# Substitutions in an antibody Fv against a glutaredoxin family protein

The target was a glutaredoxin family protein, and the binder was an antibody Fv made of a VH and a VL chain, each numbered sequentially from its first residue.

Target sequence: MTVTVYSTPTCPYCKLAKTFLKEHKIAFTDIDVSADSEKSEEMIKKTGQMGVPVIEIGDETIIGYDEKKMRKALGIK

Starting binder: VH: EVQLVESGGGLVQPGRSLTLSCGASGFPGDRSIEHWVRQAPGKGLEWVSGILLIVDFHGYADSVKGRFIISRDNAKNSLYLHMRSLTAEDTALYYCAKDSEGRPEFGIYLAYWGQGTLVTVSS VL: QSVLTQPPSVSAAPGQKVAISCSGSTSKLEGMSVSWYQQFPGTAPKLLLYDTNKRASGIPDRFSGSKSGTSATLGITGLQTGDEAVYFCSTQDFIKMRVLFGGGTKLTVL

Predicted starting complex, target first:
């Protein structure tokens, strides 16, 4: 199961999402959309918006920090 | 219900310091950003500062950066604004505010507001 | 100065409708959500709309929001004298992580 986080270094809710994943020992790819214009455009095409975080867990796409949706997609309580 | 109550405002001379407090009740929340927003008499809203302590986030408007320090005491569930080097341009009603808990689909919005504490900077 | 531009005032009769605009540069509004706040004299602002078009709890459906390009609009239908207030738009700067407010629009219901 692949986990990807689209983020920026300064985004507080991005940091919160990554902290949650680390606490539950979930490996993830962190994509800094302020430094990678191709990945930024990919995120915008997928979600129709520019805001971060965007969290991909398998085929599930979660926009913003939503701990309930993250727990459900990861299969954790 | 969440309630936010500011205190610590008053009349102070230019160049002096003042600390504002915001007590929160009905909401333990350390997972949403807490803010200070000010409104000069007869003017619009100006965001001053924000904090999300759990991830060491501290944000400041350019007009206050280096002079104001935002902090939070989780044990007291209290938010602070430590203001130094005050000038007449800092005269305003200071509100504390909080984001909604849980998830912003598109950005930050201030779901909860206090009623404000007045700071007047005058000689 | 405010980065978001709103008309300083608008007016309409009870029962009518009004639109309040909020415009900014492409980098401030493009792809960004907008929130709207209502402030009555002598009171704190109150969240009216978030995520551009979603109503806060208890806000009637005669309040609506939209965004197109660099402009956002708050629409109010069925105007009541109790709607007389100042309305602020807001967004955030994701690069600097700052909250931005418009200058406010005073609505008068004549």
């Amino acid at each position: 199961m692949t986990v990807t986080v689209y983020s920026t270094p300064t985004c507080p809710y991005c940091k919160l999402a990554k902290t949650f994943l680390k606490e539950h020992k979930i490996a993830f790819t962190d994509i800094d959309v302020s430094a990678d214009s191709e990945k930024s455009e990919e995120m915008i095409k997928k979600t129709g918006q520019m805001g971060v975080p965007v969290i991909e867990i398998g085929d599930e796409t979660i926009i913003g920090y939503d701990e309930k949706k993250m727990r459900k997609a990861l299969g954790i309580k | 219900e969440v309630q936010l109550v500011e205190s610590g405002g008053g009349l102070v001379q230019p160049g002096r310091s003042l600390t504002l407090s915001c007590g929160a009740s009905g909401f333990p929340g350390d997972r949403s950003i807490e803010h200070w927003v000010r409104q000069a008499p007869g003017k619009g809203l100006e965001w001053v500062s924000g904090i999300l302590l759990i991830v060491d986030f501290h944000g400041y408007a350019d007009s206050v950066k280096g002079r104001f320090i935002i902090s939070r005491d989780n044990a007291k569930n209290s938010l602070y604004l430590h203001m130094r080097s005050l000038t007449a341009e800092d005269t305003a009603l200071y509100y504390c505010a909080k984001d909604s808990e849980g998830r912003p689909e598109f950005g930050i919005y201030l779901a909860y507001w206090g009623q404000g504490t007045l700071v007047t900077v005058s000689s | 100065q405010s980065v978001l531009t709103q008309p300083p005032s608008v007016s309409a009769a009870p029962g009518q409708k009004v639109a309040i605009s909020c415009s900014g540069s492409t980098s401030k509004l493009e792809g960004m959500s907008v929130s709207w706040y209502q402030q009555f004299p002598g009171t704190a602002p109150k969240l009216l709309l978030y995520d551009t078009n979603k109503r806060a709890s208890g806000i009637p459906d005669r309040f609506s929001g939209s965004k197109s390009g660099t402009s956002a609009t708050l629409g109010i239908t069925g105007l009541q004298t109790g709607d007389e207030a100042v309305y602020f738009c807001s967004t955030q700067d994701f690069i600097k992580m700052r909250v931005l407010f418009g200058g406010g629009t005073k609505l008068t219901v004549l």

Both the structures and the effects on binding described here were computed, the latter from how a structure prediction model judged each interface, and nothing was measured.

## VH p.Phe57Trp

Phe57 lay in CDR-H2 of VH, where its ring packed against Pro12 of the target. The substitution replaced it with a larger aromatic residue.

The likely effect of p.Phe57Trp was that binding became stronger, and this mutant became the best design so far. In the model, Trp57 still packed on target Pro12 and its side chain also formed a hydrogen bond to the backbone of target Thr10. Elsewhere, VH Arg31 gained a salt bridge with target Glu23, while VH Ile54 lost its packing on Leu16 and VH Val55 its packing on Pro12. The probable advantage of tryptophan was that it kept an aromatic surface and added a polar group that phenylalanine lacks.

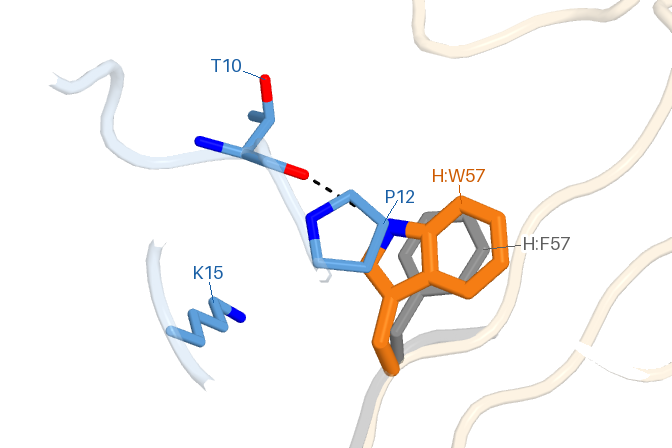
VH p.Phe57Trp beside target residues Thr10, Pro12 and Lys15, with the old side chain in gray, the new one in orange and the target in blue. Throughout, dashed lines are the polar contacts of just the one model drawn; the discussion ignores those that don't recur across predictions.

## VH p.Trp57Ile + VL p.Gly31Asp

The next mutant changed Trp57 again, this time to an aliphatic residue, and placed an acidic side chain in CDR-L1 of VL. Before the change, Trp57 packed on target Pro12 and bonded to the backbone of Thr10, and VL Gly31 shared a backbone-to-backbone hydrogen bond with target Met50.

The complex formed by the target and the binder bearing both substitutions was likely far looser than with the best design so far, which was retained. The model gave no dependable placement for either new residue, so no new contacts can be described. Isoleucine has neither the aromatic ring nor the polar group of tryptophan, which may have contributed, but the two substitutions were not separated.

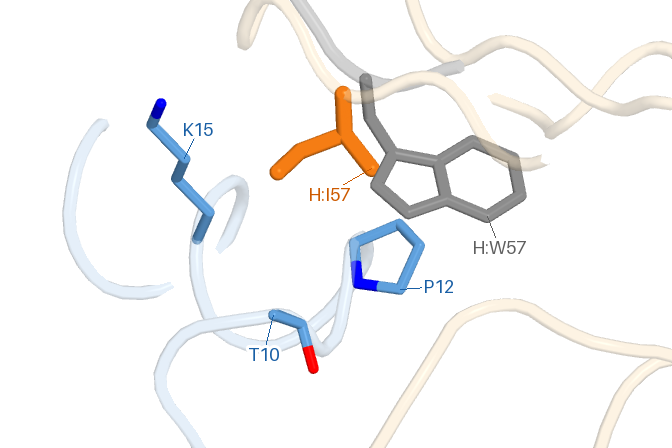
VH p.Trp57Ile beside target residues Thr10, Pro12 and Lys15.

## VH p.Arg31Tyr + VH p.Asp99Phe + VL p.Met32Leu + VL p.Phe94Trp

This mutant altered four positions. VH Arg31, in CDR-H1, formed the salt bridge with target Glu23, and VH Asp99, in CDR-H3, was hydrogen-bonded to target Tyr13. In VL, Met32 of CDR-L1 made only slight contact with target Met50, and Phe94 of CDR-L3 packed on Gly51.

Following these substitutions, predicted binding to the target was greatly reduced, and none was kept. The new side chains could not be placed reliably. Two charged residues had been exchanged for aromatic ones, so the loss of polar pairing is a plausible cause, although the share of each substitution is unknown.

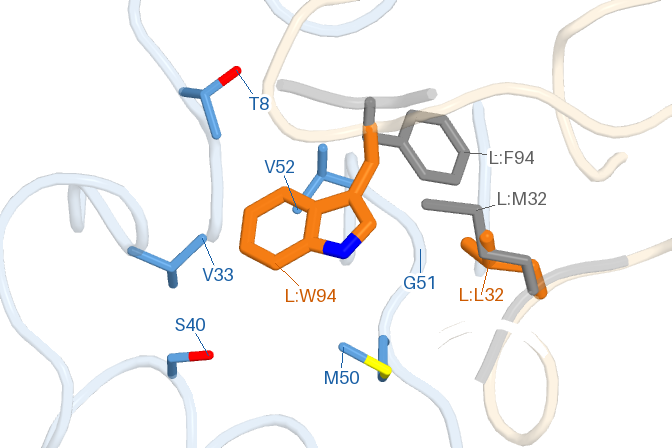
VL p.Phe94Trp and VL p.Met32Leu near target residues Thr8, Val33, Ser40, Met50, Gly51 and Val52.

## VH p.Asp99Met + VL p.Phe94Leu

Two of the same positions were then given aliphatic or sulfur-containing side chains. As before, VH Asp99 held a hydrogen bond to target Tyr13, and VL Phe94 packed on target Gly51.

With both substitutions applied to the binder, binding was expected to go down sharply, and the best design so far stood. Met99 packed on target Tyr13 without the hydrogen bond, and Leu94 packed on Met50. VH Ile54 gained packing on Leu16 and VH Arg103 on Asp66, but Arg103 lost its packing on Tyr13, and the salt bridge between VH Arg31 and target Glu23 disappeared. The new nonpolar contacts probably did not make up for the lost polar ones.

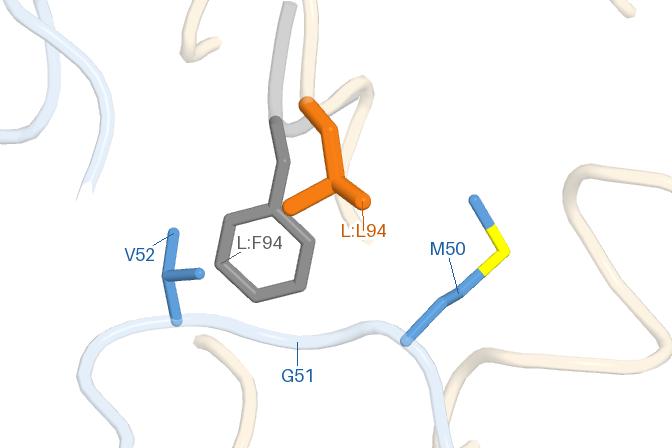
VL p.Phe94Leu near target residues Met50, Gly51 and Val52.

## VH p.Val55Thr + VH p.Pro104Leu

Val55, in CDR-H2 of VH, packed on Lys15 and Leu16 of the target helix. Pro104, in CDR-H3, lay only lightly against Ile63, Tyr65 and Asp66. The mutant carried a more polar residue at the first position and a larger aliphatic one at the second.

The likely effect of p.Val55Thr + p.Pro104Leu was that binding became much weaker, and neither was carried forward. No trustworthy position emerged for Thr55 or Leu104. Threonine's hydroxyl may suit the nonpolar surface of target Leu16 less well than valine does, but the pair leaves the cause open.

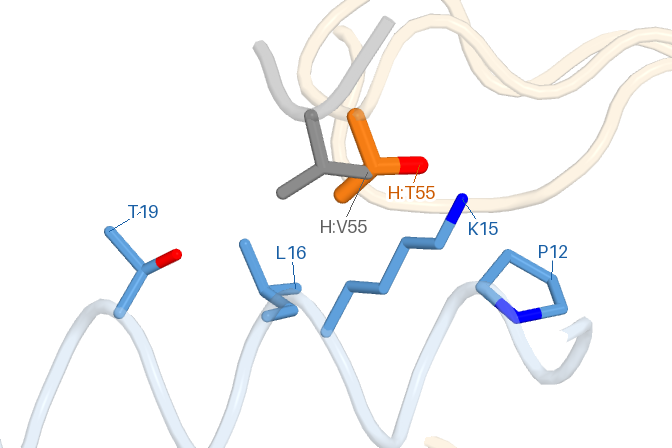
VH p.Val55Thr near target residues Pro12, Lys15, Leu16 and Thr19.

## VH p.Arg103Pro + VH p.Glu105Met + VL p.Phe94Ser + VL p.Met97Tyr

This mutant changed two residues in CDR-H3 and two in CDR-L3. VH Arg103 packed on and hydrogen-bonded to target Tyr13, and also shared a backbone-to-backbone hydrogen bond with Asp66. VH Glu105 lightly touched Ile63, Gly64 and Tyr65. VL Phe94 packed on Gly51, and VL Met97 packed on Thr10, Cys11 and Pro12.

The complex formed by the target and the binder bearing all four substitutions was likely tighter than with the previous best, so all four were carried forward. Pro103 packed on target Asp66, Met105 lightly touched Gly64, Ser94 lay loosely near Thr8 and Met50, and Tyr97 packed on Pro12. The salt bridge between VH Arg31 and Glu23 was absent. The listed contacts had become fewer, so they do not explain the predicted gain, and no single substitution can be credited with it.

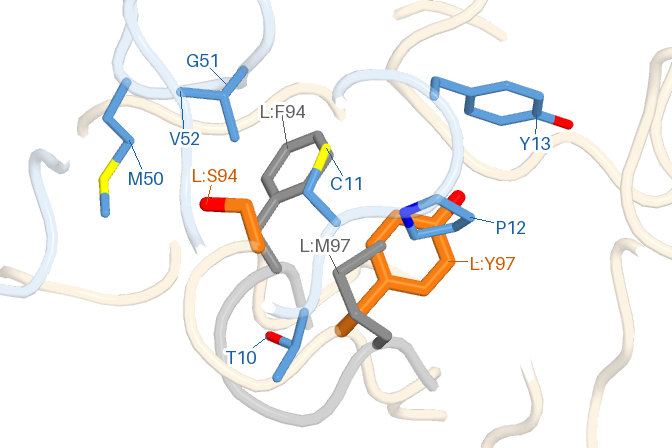
VL p.Met97Tyr and VL p.Phe94Ser near target residues Thr10, Cys11, Pro12, Tyr13, Met50, Gly51 and Val52.

## VH p.Arg31Tyr

Here the CDR-H1 substitution was tested alone. In the best design so far, VH Arg31 made only light contact with Tyr13 and Leu16 of the target.

Following p.Arg31Tyr, predicted binding to the target was reduced, and arginine was kept. Tyr31 packed on Leu16 more fully than arginine had, so the contacts themselves do not account for the decline. Loss of the positive charge is a possible reason.

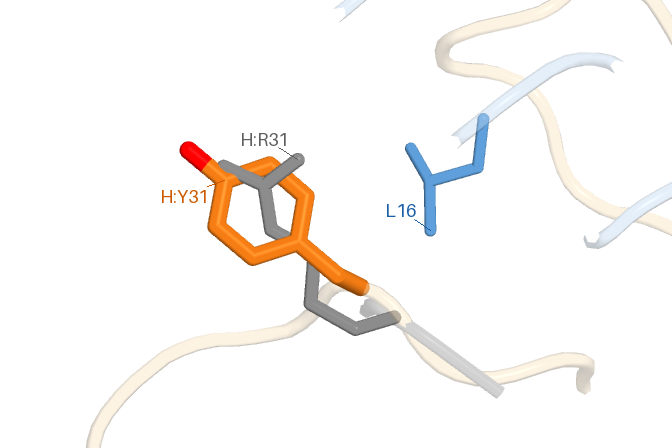
VH p.Arg31Tyr beside target residue Leu16.

## VH p.Asp99Trp + VH p.Pro104Trp + VH p.Met105Ile + VL p.Ser27Ile

Three substitutions fell in CDR-H3 and one in CDR-L1. VH Asp99 was hydrogen-bonded to target Tyr13, Pro104 made light contact with Ile63, Gly64 and Tyr65, and Met105 brushed Gly64. VL Ser27 came only slightly into contact with Met50.

With these four substitutions applied, binding was expected to go down by a large margin, and the best design so far was unchanged. Trp99 merely grazed target Tyr13, Trp104 did the same with Tyr65, Ile105 packed on Gly64, and Ile27 had no lasting contact. Bulky tryptophans may have crowded the loop while removing the polar contact of Asp99, though the group does not show which change mattered.

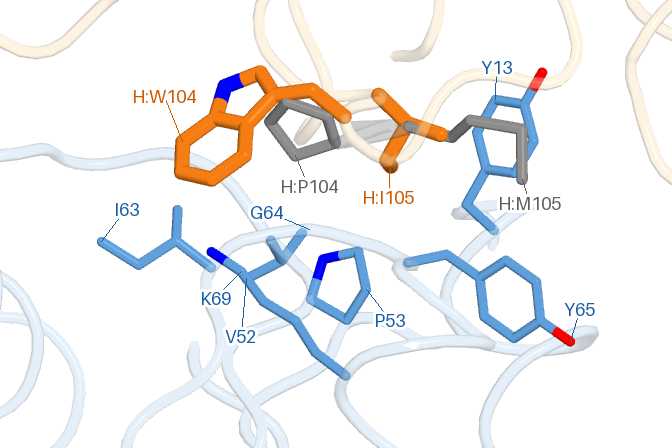
VH p.Pro104Trp and VH p.Met105Ile near target residues Tyr13, Val52, Pro53, Ile63, Gly64, Tyr65 and Lys69.

## VH p.Asp99Ser + VH p.Phe106His

Both substitutions lay in CDR-H3. VH Asp99 was hydrogen-bonded to target Tyr13, and VH Phe106 packed on Gly51 and Ile63.

The likely effect of p.Asp99Ser + p.Phe106His was that binding became weaker, and neither was retained. Ser99 touched Tyr13 only slightly, and His106 kept its packing on Ile63 but not on Gly51. VH Ile33 also lost its backbone hydrogen bond to target Tyr13, and VH Leu52 its packing there. Serine is polar but smaller than aspartate and uncharged, which may be why it did not replace the lost bond.

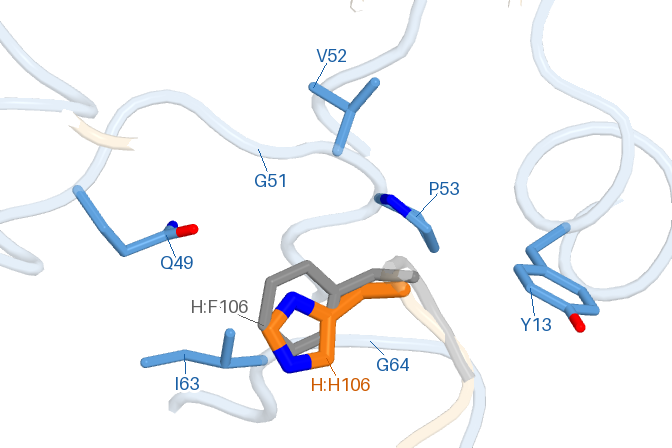
VH p.Phe106His near target residues Tyr13, Gln49, Gly51, Val52, Pro53, Ile63 and Gly64.

## VH p.Ser32Pro + VH p.Asp99Leu

VH Ser32, in CDR-H1, made light contact with target Tyr13, the same residue to which VH Asp99 was hydrogen-bonded. The mutant placed nonpolar residues at both positions.

The complex formed by the target and the binder bearing both substitutions was likely far looser than with the best design so far, which remained in place. Pro32 still touched Tyr13 lightly. Leu99 packed on Tyr13 but made no hydrogen bond, and VH Leu52 lost its packing on the same residue. A nonpolar side chain probably could not replace the polar contact of aspartate, although the effect of proline was not isolated.

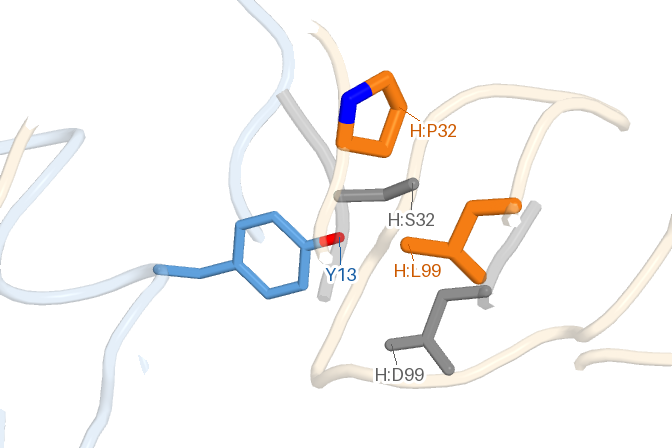
VH p.Asp99Leu and VH p.Ser32Pro beside target residue Tyr13.

## VH p.Pro104Ile

This single substitution returned to the CDR-H3 proline, which lay lightly against Ile63, Gly64 and Tyr65 of the target.

Following p.Pro104Ile, predicted binding to the target was essentially unaltered, and proline was kept. Ile104 made similarly light contacts with Ile63, Tyr65 and Asp66, while VH Arg31 gained packing on Leu16. One nonpolar residue had replaced another at a lightly used position, which fits the small effect.

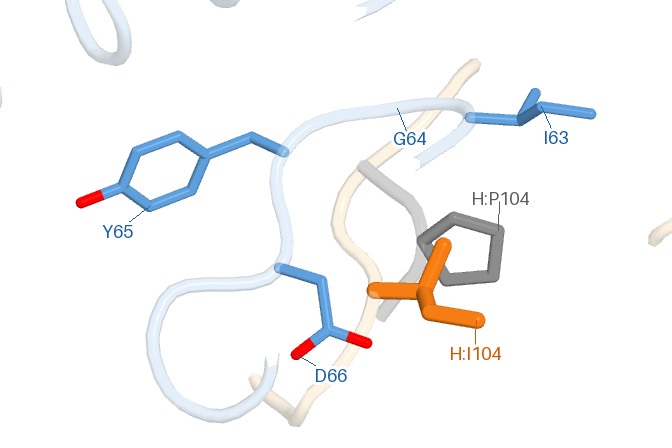
VH p.Pro104Ile near target residues Ile63, Gly64, Tyr65 and Asp66.

## VH p.Arg31Lys + VH p.Ser32Thr

Two neighboring CDR-H1 residues received close chemical relatives. VH Arg31 lightly touched target Tyr13 and Leu16, and VH Ser32 lightly touched Tyr13.

With both substitutions applied to the binder, binding was expected to go up, and the pair was carried forward into a new best design so far. Lys31 packed on Leu16 and formed a salt bridge with target Glu67, and Thr32 packed on Tyr13. VH Pro103 lost its packing on Asp66. The likely benefit was a positive charge paired with an acidic residue, together with threonine's extra methyl group, but the two contributions were not separated.

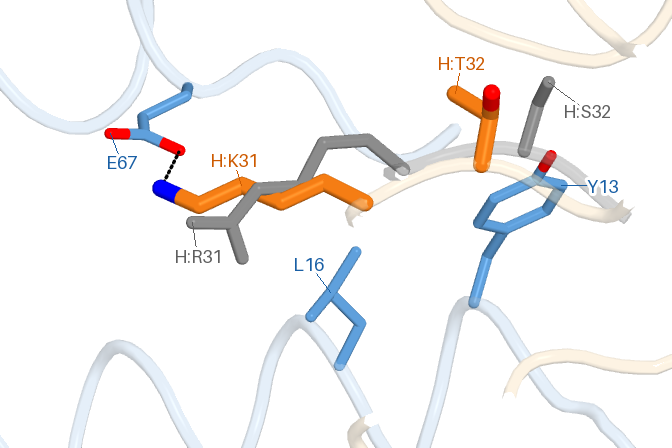
VH p.Arg31Lys and VH p.Ser32Thr near target residues Tyr13, Leu16 and Glu67.

## VH p.Gly107Asn

VH Gly107, in CDR-H3, made slight contact with target Tyr13. The substitution gave this position a polar side chain.

The likely effect of p.Gly107Asn was that binding became weaker, and glycine was retained. Asn107 had no steady contact with the target. Nearby, VH Pro103 packed on Asp66, Pro104 on Gly64 and Met105 on Tyr13, all of them gains, so the contacts do not explain the result. The added bulk may have disturbed the loop.

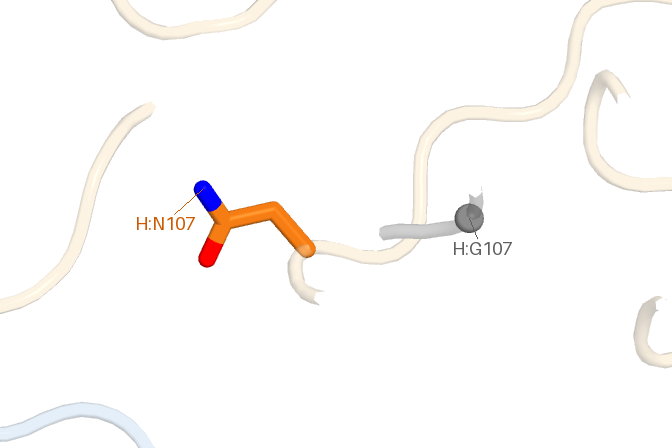
VH p.Gly107Asn, with the old binder laid onto the new pose and no target residue close enough to be drawn.

## VH p.Lys31Tyr + VH p.Gly102Glu

VH Lys31 packed on target Leu16 and formed the salt bridge with Glu67. VH Gly102, in CDR-H3, had no steady contact with the target.

The complex formed by the target and the binder bearing both substitutions was likely looser than with the best design so far, and lysine and glycine were kept. Tyr31 packed on Leu16 but lost the salt bridge, and Glu102 also lacked a steady contact. VH Pro103, Pro104 and Met105 gained packing on Asp66, Gly64 and Tyr13 respectively. The missing positive charge at position 31 is a reasonable explanation, but Glu102 may have contributed.

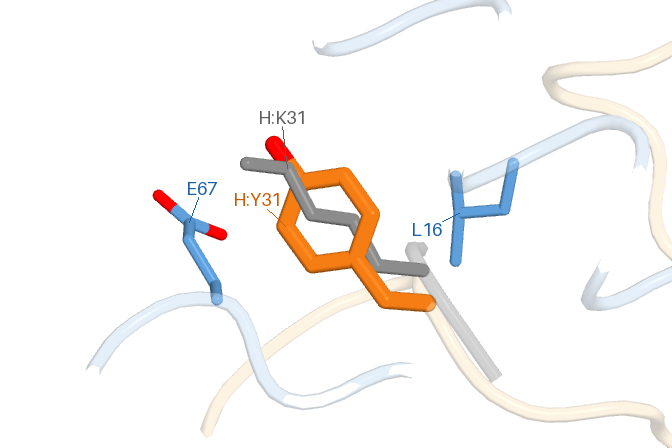
VH p.Lys31Tyr near target residues Leu16 and Glu67.

## VH p.Asp99His + VL p.Tyr97His

Histidine was placed in both CDR-H3 and CDR-L3. VH Asp99 was hydrogen-bonded to target Tyr13, and VL Tyr97 packed on Pro12.

Following these substitutions, predicted binding to the target was reduced, and neither was kept. VH His99 only skimmed Tyr13, and VH Thr32 lost its packing there. VL His97 formed a hydrogen bond to Thr8 and packed on Thr10, Cys11 and Pro12, while VH Met105 gained packing and a backbone-to-backbone hydrogen bond with Tyr65. Loss of the Asp99 hydrogen bond may have outweighed these gains, but the pair does not prove it.

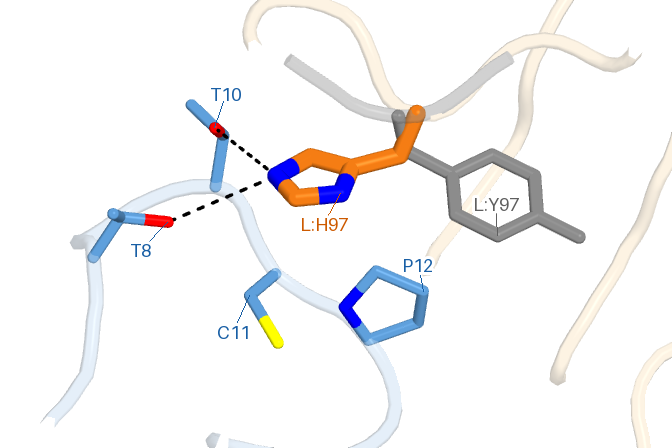
VL p.Tyr97His near target residues Thr8, Thr10, Cys11 and Pro12.

## VH p.Ile108Leu + VL p.Lys28Arg + VL p.Gly31Ser + VL p.Tyr97Phe

This mutant combined four conservative or small changes. VH Ile108, in CDR-H3, lightly touched target Tyr13. In CDR-L1, VL Lys28 had no steady contact, and Gly31 lay lightly against Gln49, Met50 and Gly51. VL Tyr97 packed on Pro12.

With the four substitutions applied, binding was expected to stay about level, and the best design so far was left as it was. Leu108 behaved much like isoleucine, and Phe97 still packed on Pro12. Arg28 formed a salt bridge with target Glu41 and packed on Met50, while Ser31 packed on Gln49 and Met50 and shared a backbone-to-backbone hydrogen bond with Met50. The contacts do not show why these additions brought no predicted gain.

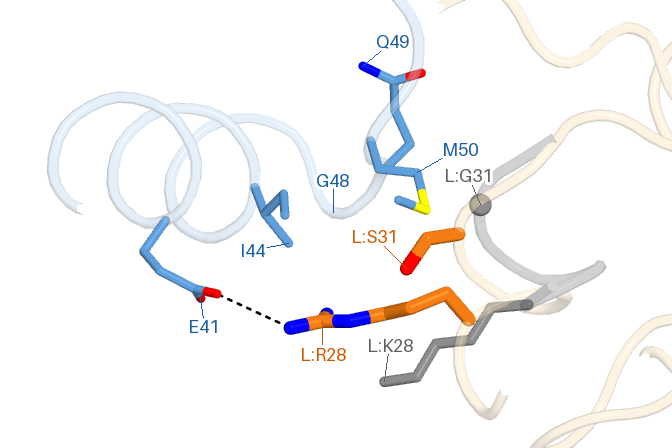
VL p.Gly31Ser and VL p.Lys28Arg near target residues Glu41, Ile44, Gly48, Gln49 and Met50.

## VH p.Leu52Trp + VL p.Ser94Ala

VH Leu52, in CDR-H2, packed on Pro12 and Tyr13 of the target. VL Ser94, in CDR-L3, lightly touched Thr8 and Gly51.

The likely effect of p.Leu52Trp + p.Ser94Ala was that binding became much weaker, and both original residues remained. Neither new side chain had a reliable position in the model. Tryptophan may have been too large for the space leucine occupied, but the substitutions were not tested separately.

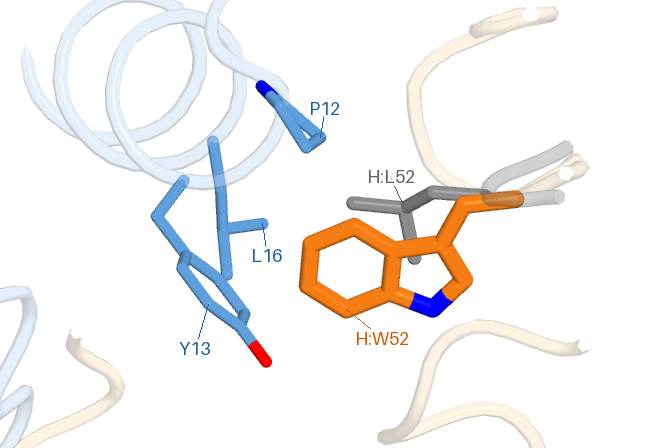
VH p.Leu52Trp near target residues Pro12, Tyr13 and Leu16.

## The final design

The overall best was the mutant that had gained VH p.Arg31Lys + p.Ser32Thr. Relative to the start it also carried VH p.Phe57Trp, p.Arg103Pro and p.Glu105Met, and VL p.Phe94Ser and p.Met97Tyr. It was predicted to bind far better than the starting design, with moderate confidence in the modelled interface.

Final binder: VH: EVQLVESGGGLVQPGRSLTLSCGASGFPGDKTIEHWVRQAPGKGLEWVSGILLIVDWHGYADSVKGRFIISRDNAKNSLYLHMRSLTAEDTALYYCAKDSEGPPMFGIYLAYWGQGTLVTVSS VL: QSVLTQPPSVSAAPGQKVAISCSGSTSKLEGMSVSWYQQFPGTAPKLLLYDTNKRASGIPDRFSGSKSGTSATLGITGLQTGDEAVYFCSTQDSIKYRVLFGGGTKLTVL

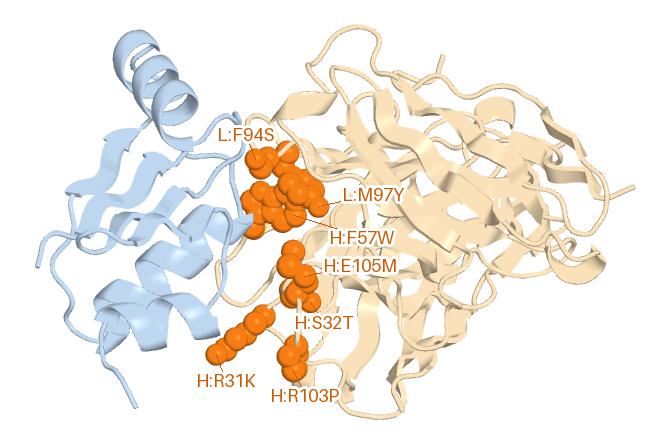
The whole final complex, with the target in pale blue, the binder in pale orange and the side chains that differ from the start as orange spheres.

## What this target wants from a binder

The predictions favored a VH surface built around Pro12, Tyr13 and Leu16 of the target. Ile33, Leu52, Ile54 and Val55 supplied aliphatic packing there. Changing Leu52 to tryptophan or Val55 to threonine accompanied large predicted losses, though always with a second substitution. At VH position 57, tryptophan was favored over phenylalanine in a direct comparison, as it packed on Pro12 and bonded to the backbone of Thr10.

VH position 31 favored a positive charge. Tyrosine was predicted to be worse than arginine when tested alone, and lysine, introduced with Thr32, reached Glu67. At VH position 99, aspartate and its hydrogen bond to Tyr13 are best kept: every replacement, whether nonpolar, aromatic or polar, accompanied a predicted decline, but never as the only change.

In VL, position 97 favored an aromatic ring against Pro12, with tyrosine chosen and phenylalanine apparently tolerated. Serine at position 94 belonged to a favorable group, but its own value is unproven. VH Pro104 tolerated isoleucine, whereas Gly107 is better left unchanged. The main things to avoid are losing charge at VH position 31, giving up Asp99, and judging a substitution by added contacts alone, since several mutants gained contacts without any predicted improvement.